The target is an archaeal phosphodiesterase of the YfcE family, and the sequence used may be a single domain of it. Its binding site is made mostly of loops that mix aromatic, polar and charged side chains, with one lysine supplied by a helix.

Target sequence: MNILLLSDIHSNTYTLLTRLPKIVSENDINLCLISGDLTNFAPIRAFQKTMNLVCQILEDRPIVWVPGNCDPRESLEIEKIECAINAHGRIVKVEEFKIFGIGGSLKGPFETNIEFTEEEFNKIISENLTEDFDILLLHEPPYMTKVDTVYDKHVGSKTIRALIEEKKPKLVACGHIHESKGIDYIGESIIINPGPFKLGHYVIVSLMDAEVKVVKNV

Starting nanobody (VHH) sequence: QVQLVESGGGLVQAGGSLRLSCAASGYIFGIDAMGWYRQAPGKERELVAGINLVIGSTYYADSVKGRFTISRDNAKNTVYLQMNSLKPEDTAVYYCAAGDGGATFQSYWGQGTQVTVSS

Computed backbone of the complex, before any changes:
Amino acid sequence: MNILLLSDIHSNTYTLLTRLPKIVSENDINLCLISGDLTNFAPIRAFQKTMNLVCQILEDRPIVWVPGNCDPRESLEIEKIECAINAHGRIVKVEEFKIFGIGGSLKGPFETNIEFTEEEFNKIISENLTEDFDILLLHEPPYMTKVDTVYDKHVGSKTIRALIEEKKPKLVACGHIHESKGIDYIGESIIINPGPFKLGHYVIVSLMDAEVKVVKNV
Amino acid sequence: QVQLVESGGGLVQAGGSLRLSCAASGYIFGIDAMGWYRQAPGKERELVAGINLVIGSTYYADSVKGRFTISRDNAKNTVYLQMNSLKPEDTAVYYCAAGDGGATFQSYWGQGTQVTVSS
Repeated sequence: MNILLLSDIHSNTYTLLTRLPKIVSENDINLCLISGDLTNFAPIRAFQKTMNLVCQILEDRPIVWVPGNCDPRESLEIEKIECAINAHGRIVKVEEFKIFGIGGSLKGPFETNIEFTEEEFNKIISENLTEDFDILLLHEPPYMTKVDTVYDKHVGSKTIRALIEEKKPKLVACGHIHESKGIDYIGESIIINPGPFKLGHYVIVSLMDAEVKVVKNV
Repeated sequence: QVQLVESGGGLVQAGGSLRLSCAASGYIFGIDAMGWYRQAPGKERELVAGINLVIGSTYYADSVKGRFTISRDNAKNTVYLQMNSLKPEDTAVYYCAAGDGGATFQSYWGQGTQVTVSS
């Protein structure tokens, strides 16, 4: 299964229209994961329009997403937009793989739309995680990785890190920290921040049996 | 690429005021936040004030609240830091920083401008 990892589109529909069709046509994509911030403080109707554009480009390929901190708060409660399924606080099954998602971010310097405390992250997990899963779809990166670093300081979630250490998912996709596009590991779990797609960054992974391989890192 | 140029630093007596300016130029598409960090000798660089250019929200460190004000002039792609009631503890190199709206705004940096507050 080839998985396209996107994050942080931030309402850049120009990059969606000019780059995503070529990515899909040139690669054998079976699933697309969106690690939040599809929009940049847009209202819910514009969020839906942007997601519909992604659905049109991906056609019949499954899309699973979580909201980011810059997405409208109403998106937390939307289970599905056309073909695109919200994994926030629920397990989504695609073929043999199970995806659990956590949207939003920790509190930053600004008051953005969807921010949680560590305690609120823990509540989302404890109230909603009822079974094992293969893929963790995030916006906020886990603490103490290459993907949560800003100017030599780690800013990721300790609660999310603890979840990964406990549940050991095969793949963790995140975003949020645009300066920290990259790949790291927590144990055998691969942690990927694909970087902001508004700047043309993306990652393609192959997930087969228990093995994750990076096929493309742009 | 983005270039950030600071100006307005200098020497001032305690209780005085300075206004810093940061002009952004180059490929500024996608710059969603700007602000100011400072670094005193022997200390780590710290966030002083920031502004989200999309929603207009601002941030101030506790040590400067009520004394410093961040503002912007979109026509000039410029952000200002009005620093009032300056203290010797405000002595530092002040760096303009900008980013594309993530958790922080540290994608681009200016060269810095010295602010020295005499007692």

All structures and changes in binding described here are predictions, not measurements. Residues are numbered sequentially along each chain, without an antibody scheme. Each design is made from, and compared with, the parent sequence, meaning the best design so far.

## Design 1

The mutation is F to Y at position 105, where the CDR3 phenylalanine rests against target F110. It is predicted to impair binding. The tyrosine lies instead against target V150, V155, H176 and I177, and binder G30 and A103 lose contacts. The added hydroxyl may disfavor the ring's original, nonpolar setting.

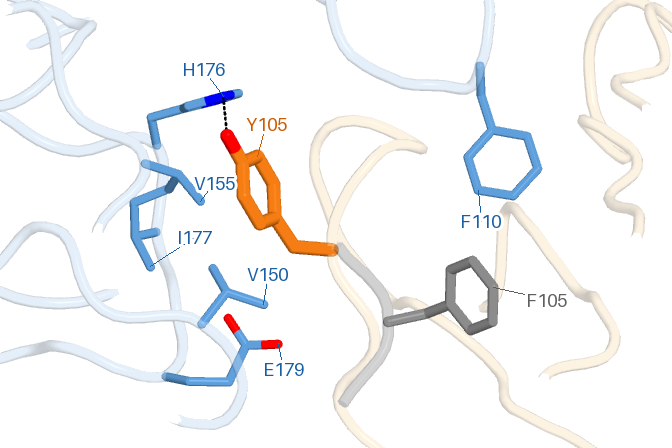
F to Y at position 105, with the old side chain gray, the new one orange, and target residues including F110, V150 and H176 blue. Throughout, dashed lines are the polar contacts of just the one model drawn; the text follows the consensus of the predictions, so the two can differ.

## Design 2

D to V at position 100 replaces a CDR3 aspartate that hydrogen-bonds to target H178 and, through its backbone, to K198. By the model, this design is less likely to bind. Valine only grazes both residues, suggesting that this basic patch needs a polar partner.

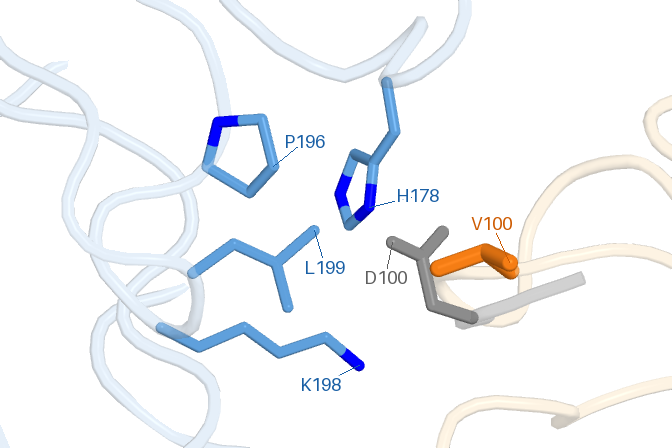
D to V at position 100, near target H178 and K198.

## Design 3

In CDR2, V to Y at position 54 enlarges a residue touching target F41. The mutation is predicted to impair binding. Tyrosine still meets F41, but the pose shifts, perhaps to fit the ring. Despite some new contacts, binder N52 leaves target F110, and hydrogen bonds to target H178 and K198 are lost.

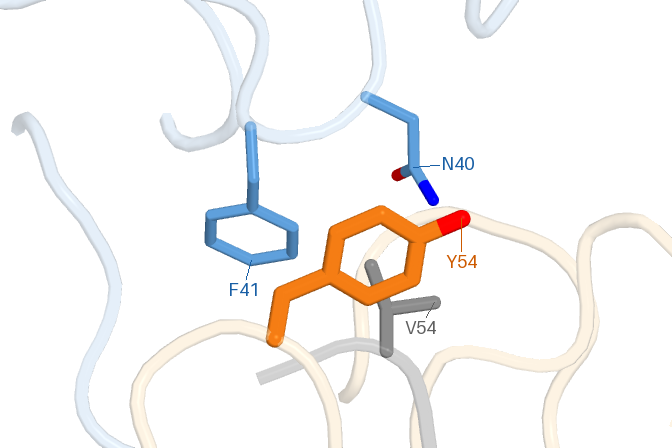
V to Y at position 54, beside target N40 and F41.

## Design 4

Y to N at position 59 removes a CDR2 ring that leans on target P109. The result is less likely to bind, by the model. Asparagine hydrogen-bonds to the P109 backbone and reaches target F110, but losses at binder G30, D100 and A103 may outweigh these gains.

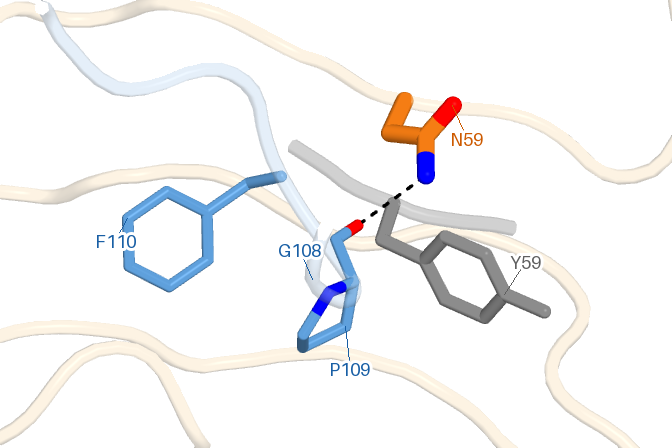
Y to N at position 59, with target G108, P109 and F110.

## Design 5

This design pairs V to L at position 54 with S to F at position 57, both in CDR2. The valine contacts target F41, while the serine skims F110 and E111. The pair is predicted to impair binding severely. No reliable pose emerges, so crowding is only a guess, and neither mutation can be singled out.

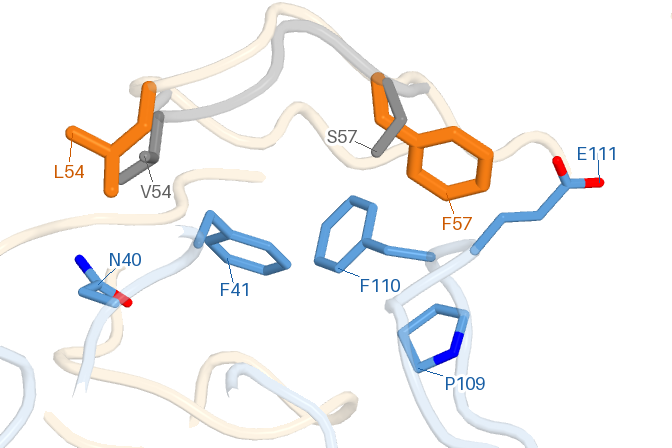
V to L at position 54 and S to F at position 57, laid onto the parent pose near target F41, F110 and E111.

## Design 6

G to S at position 102 and S to F at position 107 alter CDR3, where the glycine lightly touches target H176 and H178, and the serine E179. Together they are predicted to impair binding. The backbone of binder S102 hydrogen-bonds to target N69, and the phenylalanine rests on E179. These added contacts do not explain the decline.

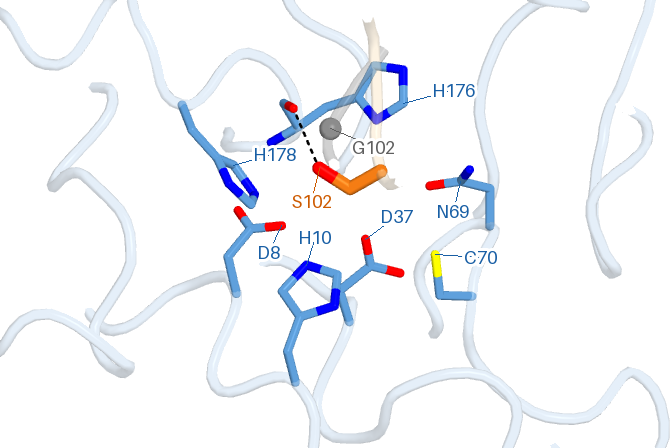
G to S at position 102, near target N69, H176 and H178.

## Design 7

I to F at position 51 in CDR2 accompanies G to N at position 102. The isoleucine hardly reaches target F110, and the glycine only skims H176 and H178. The model finds this design less likely to bind. Phenylalanine remains peripheral, while asparagine hydrogen-bonds to H176 and binder G30 loses its bond to target K198. Giving up glycine's flexibility may contribute.

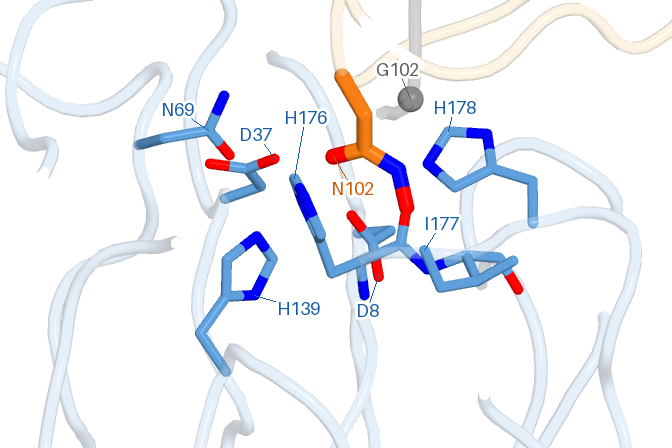
G to N at position 102, near target H176, I177 and H178.

## Design 8

Here I to V at position 55 shortens a CDR2 residue lying on target F41, and G to A at position 102 adds a methyl near target H176 and H178. The combination is predicted to impair binding. Both new residues touch F41. Every design replacing binder G102 fares worse, hinting that glycine suits this loop, although each carries a second mutation.

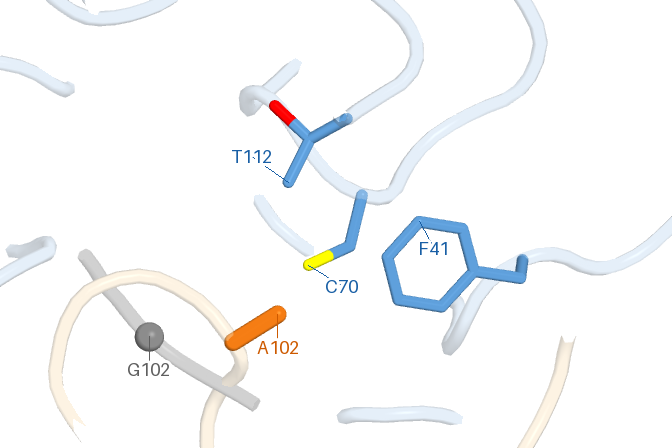
G to A at position 102, with the old binder laid onto the new pose near target F41, C70 and T112.

## Design 9

D to E at position 100 lengthens the acid that engages target H178 and K198. Predicted binding is about the same, and the parent sequence stays. Glutamate makes only a backbone hydrogen bond to H178. Since valine fares worse here, retaining the negative charge may matter more than the exact contacts.

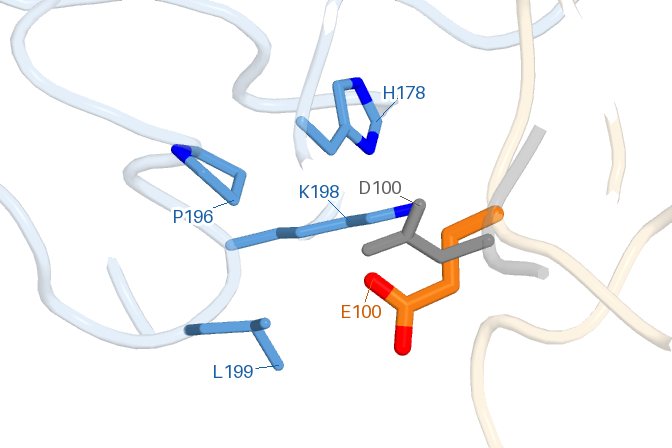
D to E at position 100, near target H178 and K198.

## Design 10

D to E at position 100 now comes with S to G at position 107. The aspartate engages target H178 and K198, and the serine brushes E179. By the model, this design is far less likely to bind, and its pose is uncertain. Glutamate alone is tolerated, so the glycine or the combination is implicated, possibly through a looser CDR3.

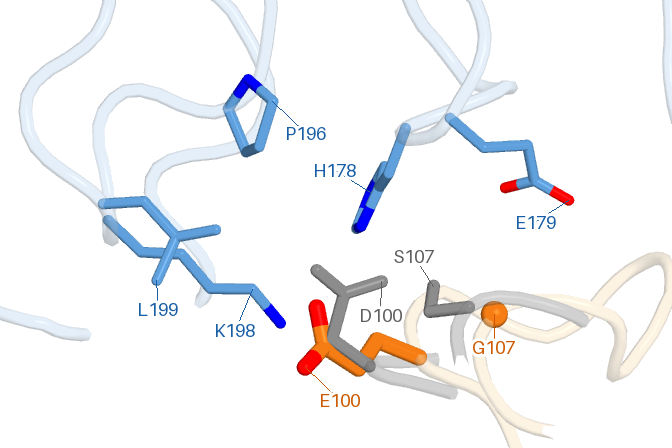
D to E at position 100 and S to G at position 107, with target H178, E179 and K198.

## Design 11

In CDR1, D to E at position 32 extends a residue that hydrogen-bonds to target N40 and forms a salt bridge with K198. The mutation is predicted to improve binding and enters the parent sequence. Glutamate keeps both interactions and also hydrogen-bonds to target H10, probably because its extra methylene adds reach.

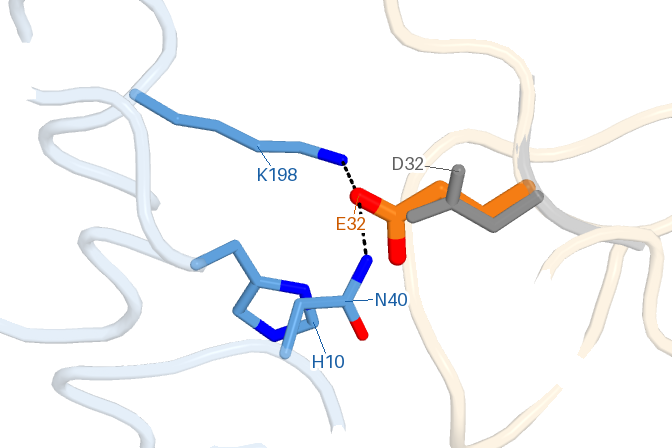
D to E at position 32, with target H10, N40 and K198.

## Design 12

F to Q at position 29 in CDR1 is combined with Y to R at position 59. The phenylalanine has no lasting target contact, and the tyrosine sits on target P109. The design is more likely to bind, by the model, and both mutations are carried forward.

Glutamine also stays off the target. Arginine lies along target K107, F110 and E111, hydrogen-bonds to the G108 and F110 backbones, and forms a salt bridge with E115. Binder S57 now engages target E111, although some contacts lapse, including the bond from binder E32 to target H10. Arginine seems the likelier contributor, but this pair does not isolate it.

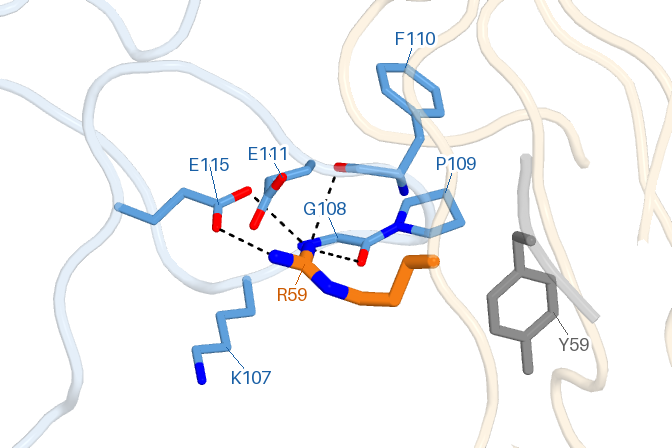
Y to R at position 59, with target K107 through E111 and E115.

## Design 13

G to I at position 101 puts a branched side chain where CDR3 only grazes target F110. It is predicted to impair binding greatly. Isoleucine contacts target F41 and F110, but binder A103 loses its hold on target H176 and I177, including a backbone hydrogen bond. The bulk probably displaces the loop.

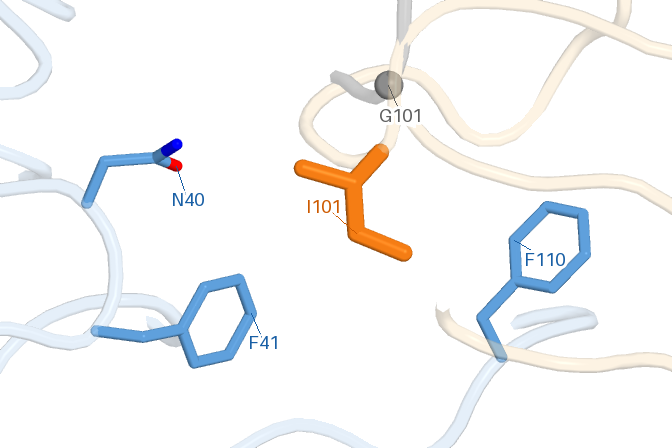
G to I at position 101, near target N40, F41 and F110.

## Design 14

F to R at position 105 replaces a ring that now rests on target P109 and F110. The model makes this design less likely to bind. Arginine turns toward target V150, I177 and E179, while binder A103 and Q106 lose contacts. As with tyrosine, a more polar residue leaves F110, which may account for the cost.

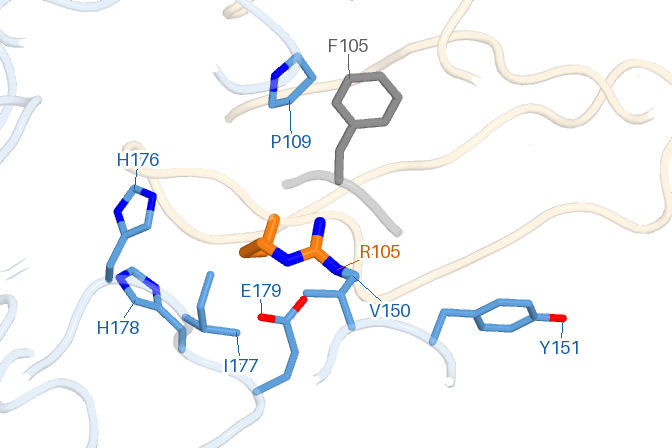
F to R at position 105, with target P109, V150, I177 and E179.

## Design 15

R to H at position 59 comes with S to Y at position 107. The arginine engages the target loop around F110 and E115, and the serine now hydrogen-bonds to target E179. These mutations are predicted to impair binding sharply, leaving no dependable pose. Histidine, shorter and mostly neutral, probably cannot reproduce arginine's bonds, though the bulky tyrosine may also contribute.

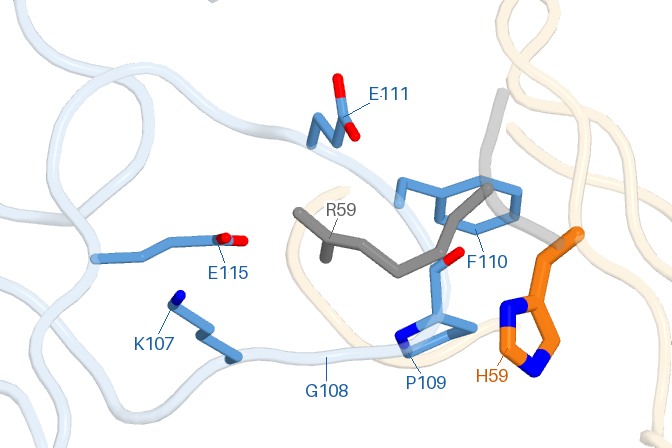
R to H at position 59, near target G108, F110 and E115.

## Design 16

R to Y at position 59 restores the starting residue in place of the arginine bonded to target G108, F110 and E115. The reversion is predicted to impair binding. Tyrosine lies against target P109 and F110 without those bonds, and binder S57 releases target E111. Because binder Q29 remains, this comparison isolates a benefit of arginine, plausibly its polar network.

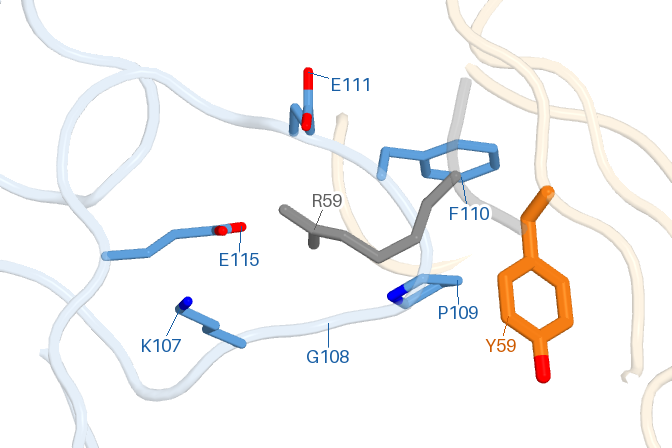
R to Y at position 59, with target P109, F110, E111 and E115.

## Design 17

V to S at position 54 joins S to F at position 57. The valine now only brushes target N40, while the serine hydrogen-bonds to the target E111 backbone. By the model, the pair is less likely to bind. Binder S54 makes no persistent contact, and F57 touches target F41 and E111 without the hydrogen bond, whose loss may be the cost.

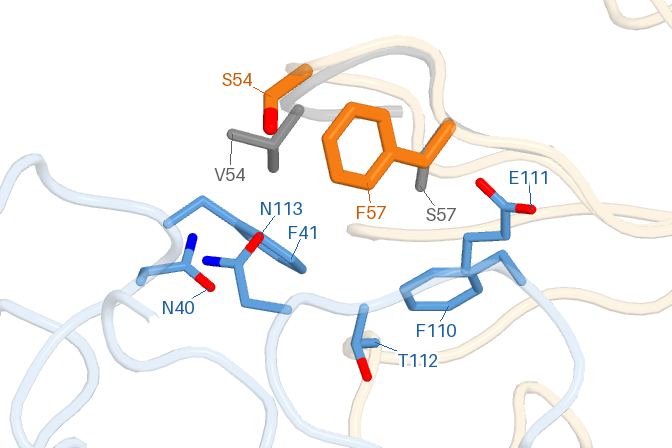
V to S at position 54 and S to F at position 57, near target N40, F41 and E111.

## Design 18

F to I at position 105 exchanges the ring on target P109 and F110 for an aliphatic side chain. The mutation is predicted to improve binding and is kept. Unlike tyrosine and arginine, isoleucine stays against both residues. Its compact, nonpolar shape may fit better, although the unchanged contacts do not themselves explain the gain.

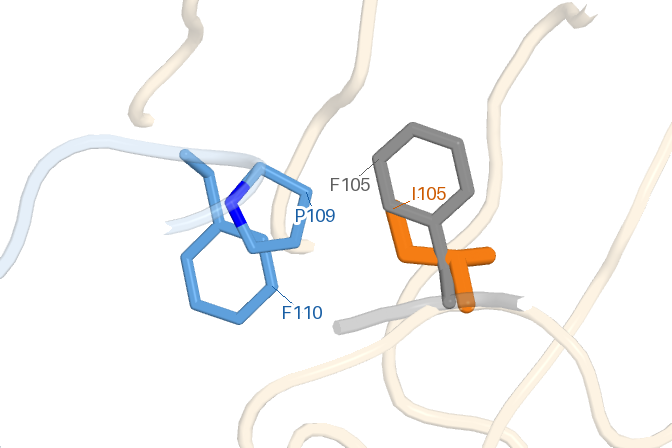
F to I at position 105, with target P109 and F110.

## Final design and target preferences

Design 18 is the best overall, carrying Q29, E32, R59 and I105. By the model, it is far more likely to bind than the starting nanobody, and its interface is predicted with confidence.

Final sequence: QVQLVESGGGLVQAGGSLRLSCAASGYIQGIEAMGWYRQAPGKERELVAGINLVIGSTRYADSVKGRFTISRDNAKNTVYLQMNSLKPEDTAVYYCAAGDGGATIQSYWGQGTQVTVSS

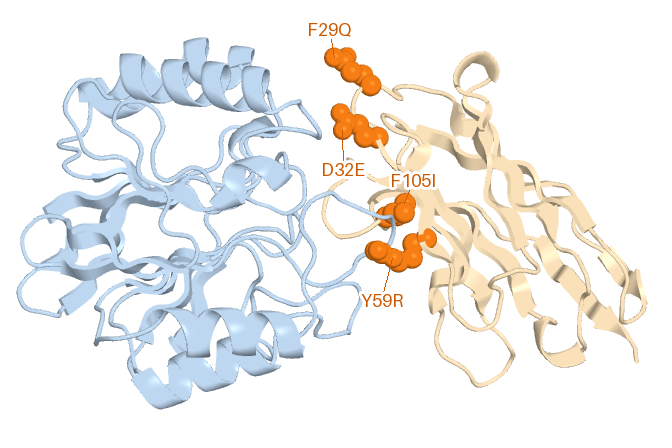
The final complex, with the target pale blue, the binder pale orange and the side chains that differ from the start as orange spheres.

The predictions favor a binder that meets the target loop around F110 with both polar bonds and nonpolar packing. Arginine at binder position 59 bonds to the loop backbone and target E115, while binder S57 and T58 bond to the target E111 backbone. A nonpolar residue at position 105, preferably isoleucine, covers target P109 and F110, and binder I55 covers target F41.

Across the site, the predictions favor acids: glutamate at binder position 32 beside target N40, and aspartate or glutamate at position 100 by target H178 and K198. Binder A103 fits against target H176 and I177, and binder T104 and Q106 against target V150. Framework residues E44, L47 and W109 extend the interface to target K153, P109 and Y151, respectively.

The predictions disfavor bulk at binder positions 54 and 101, valine at 100, and tyrosine or arginine at 105. Replacing binder S57, G102 or S107 also looks unfavorable, although that evidence comes from paired mutations. New local contacts often fail to improve predicted binding when established ones are lost elsewhere.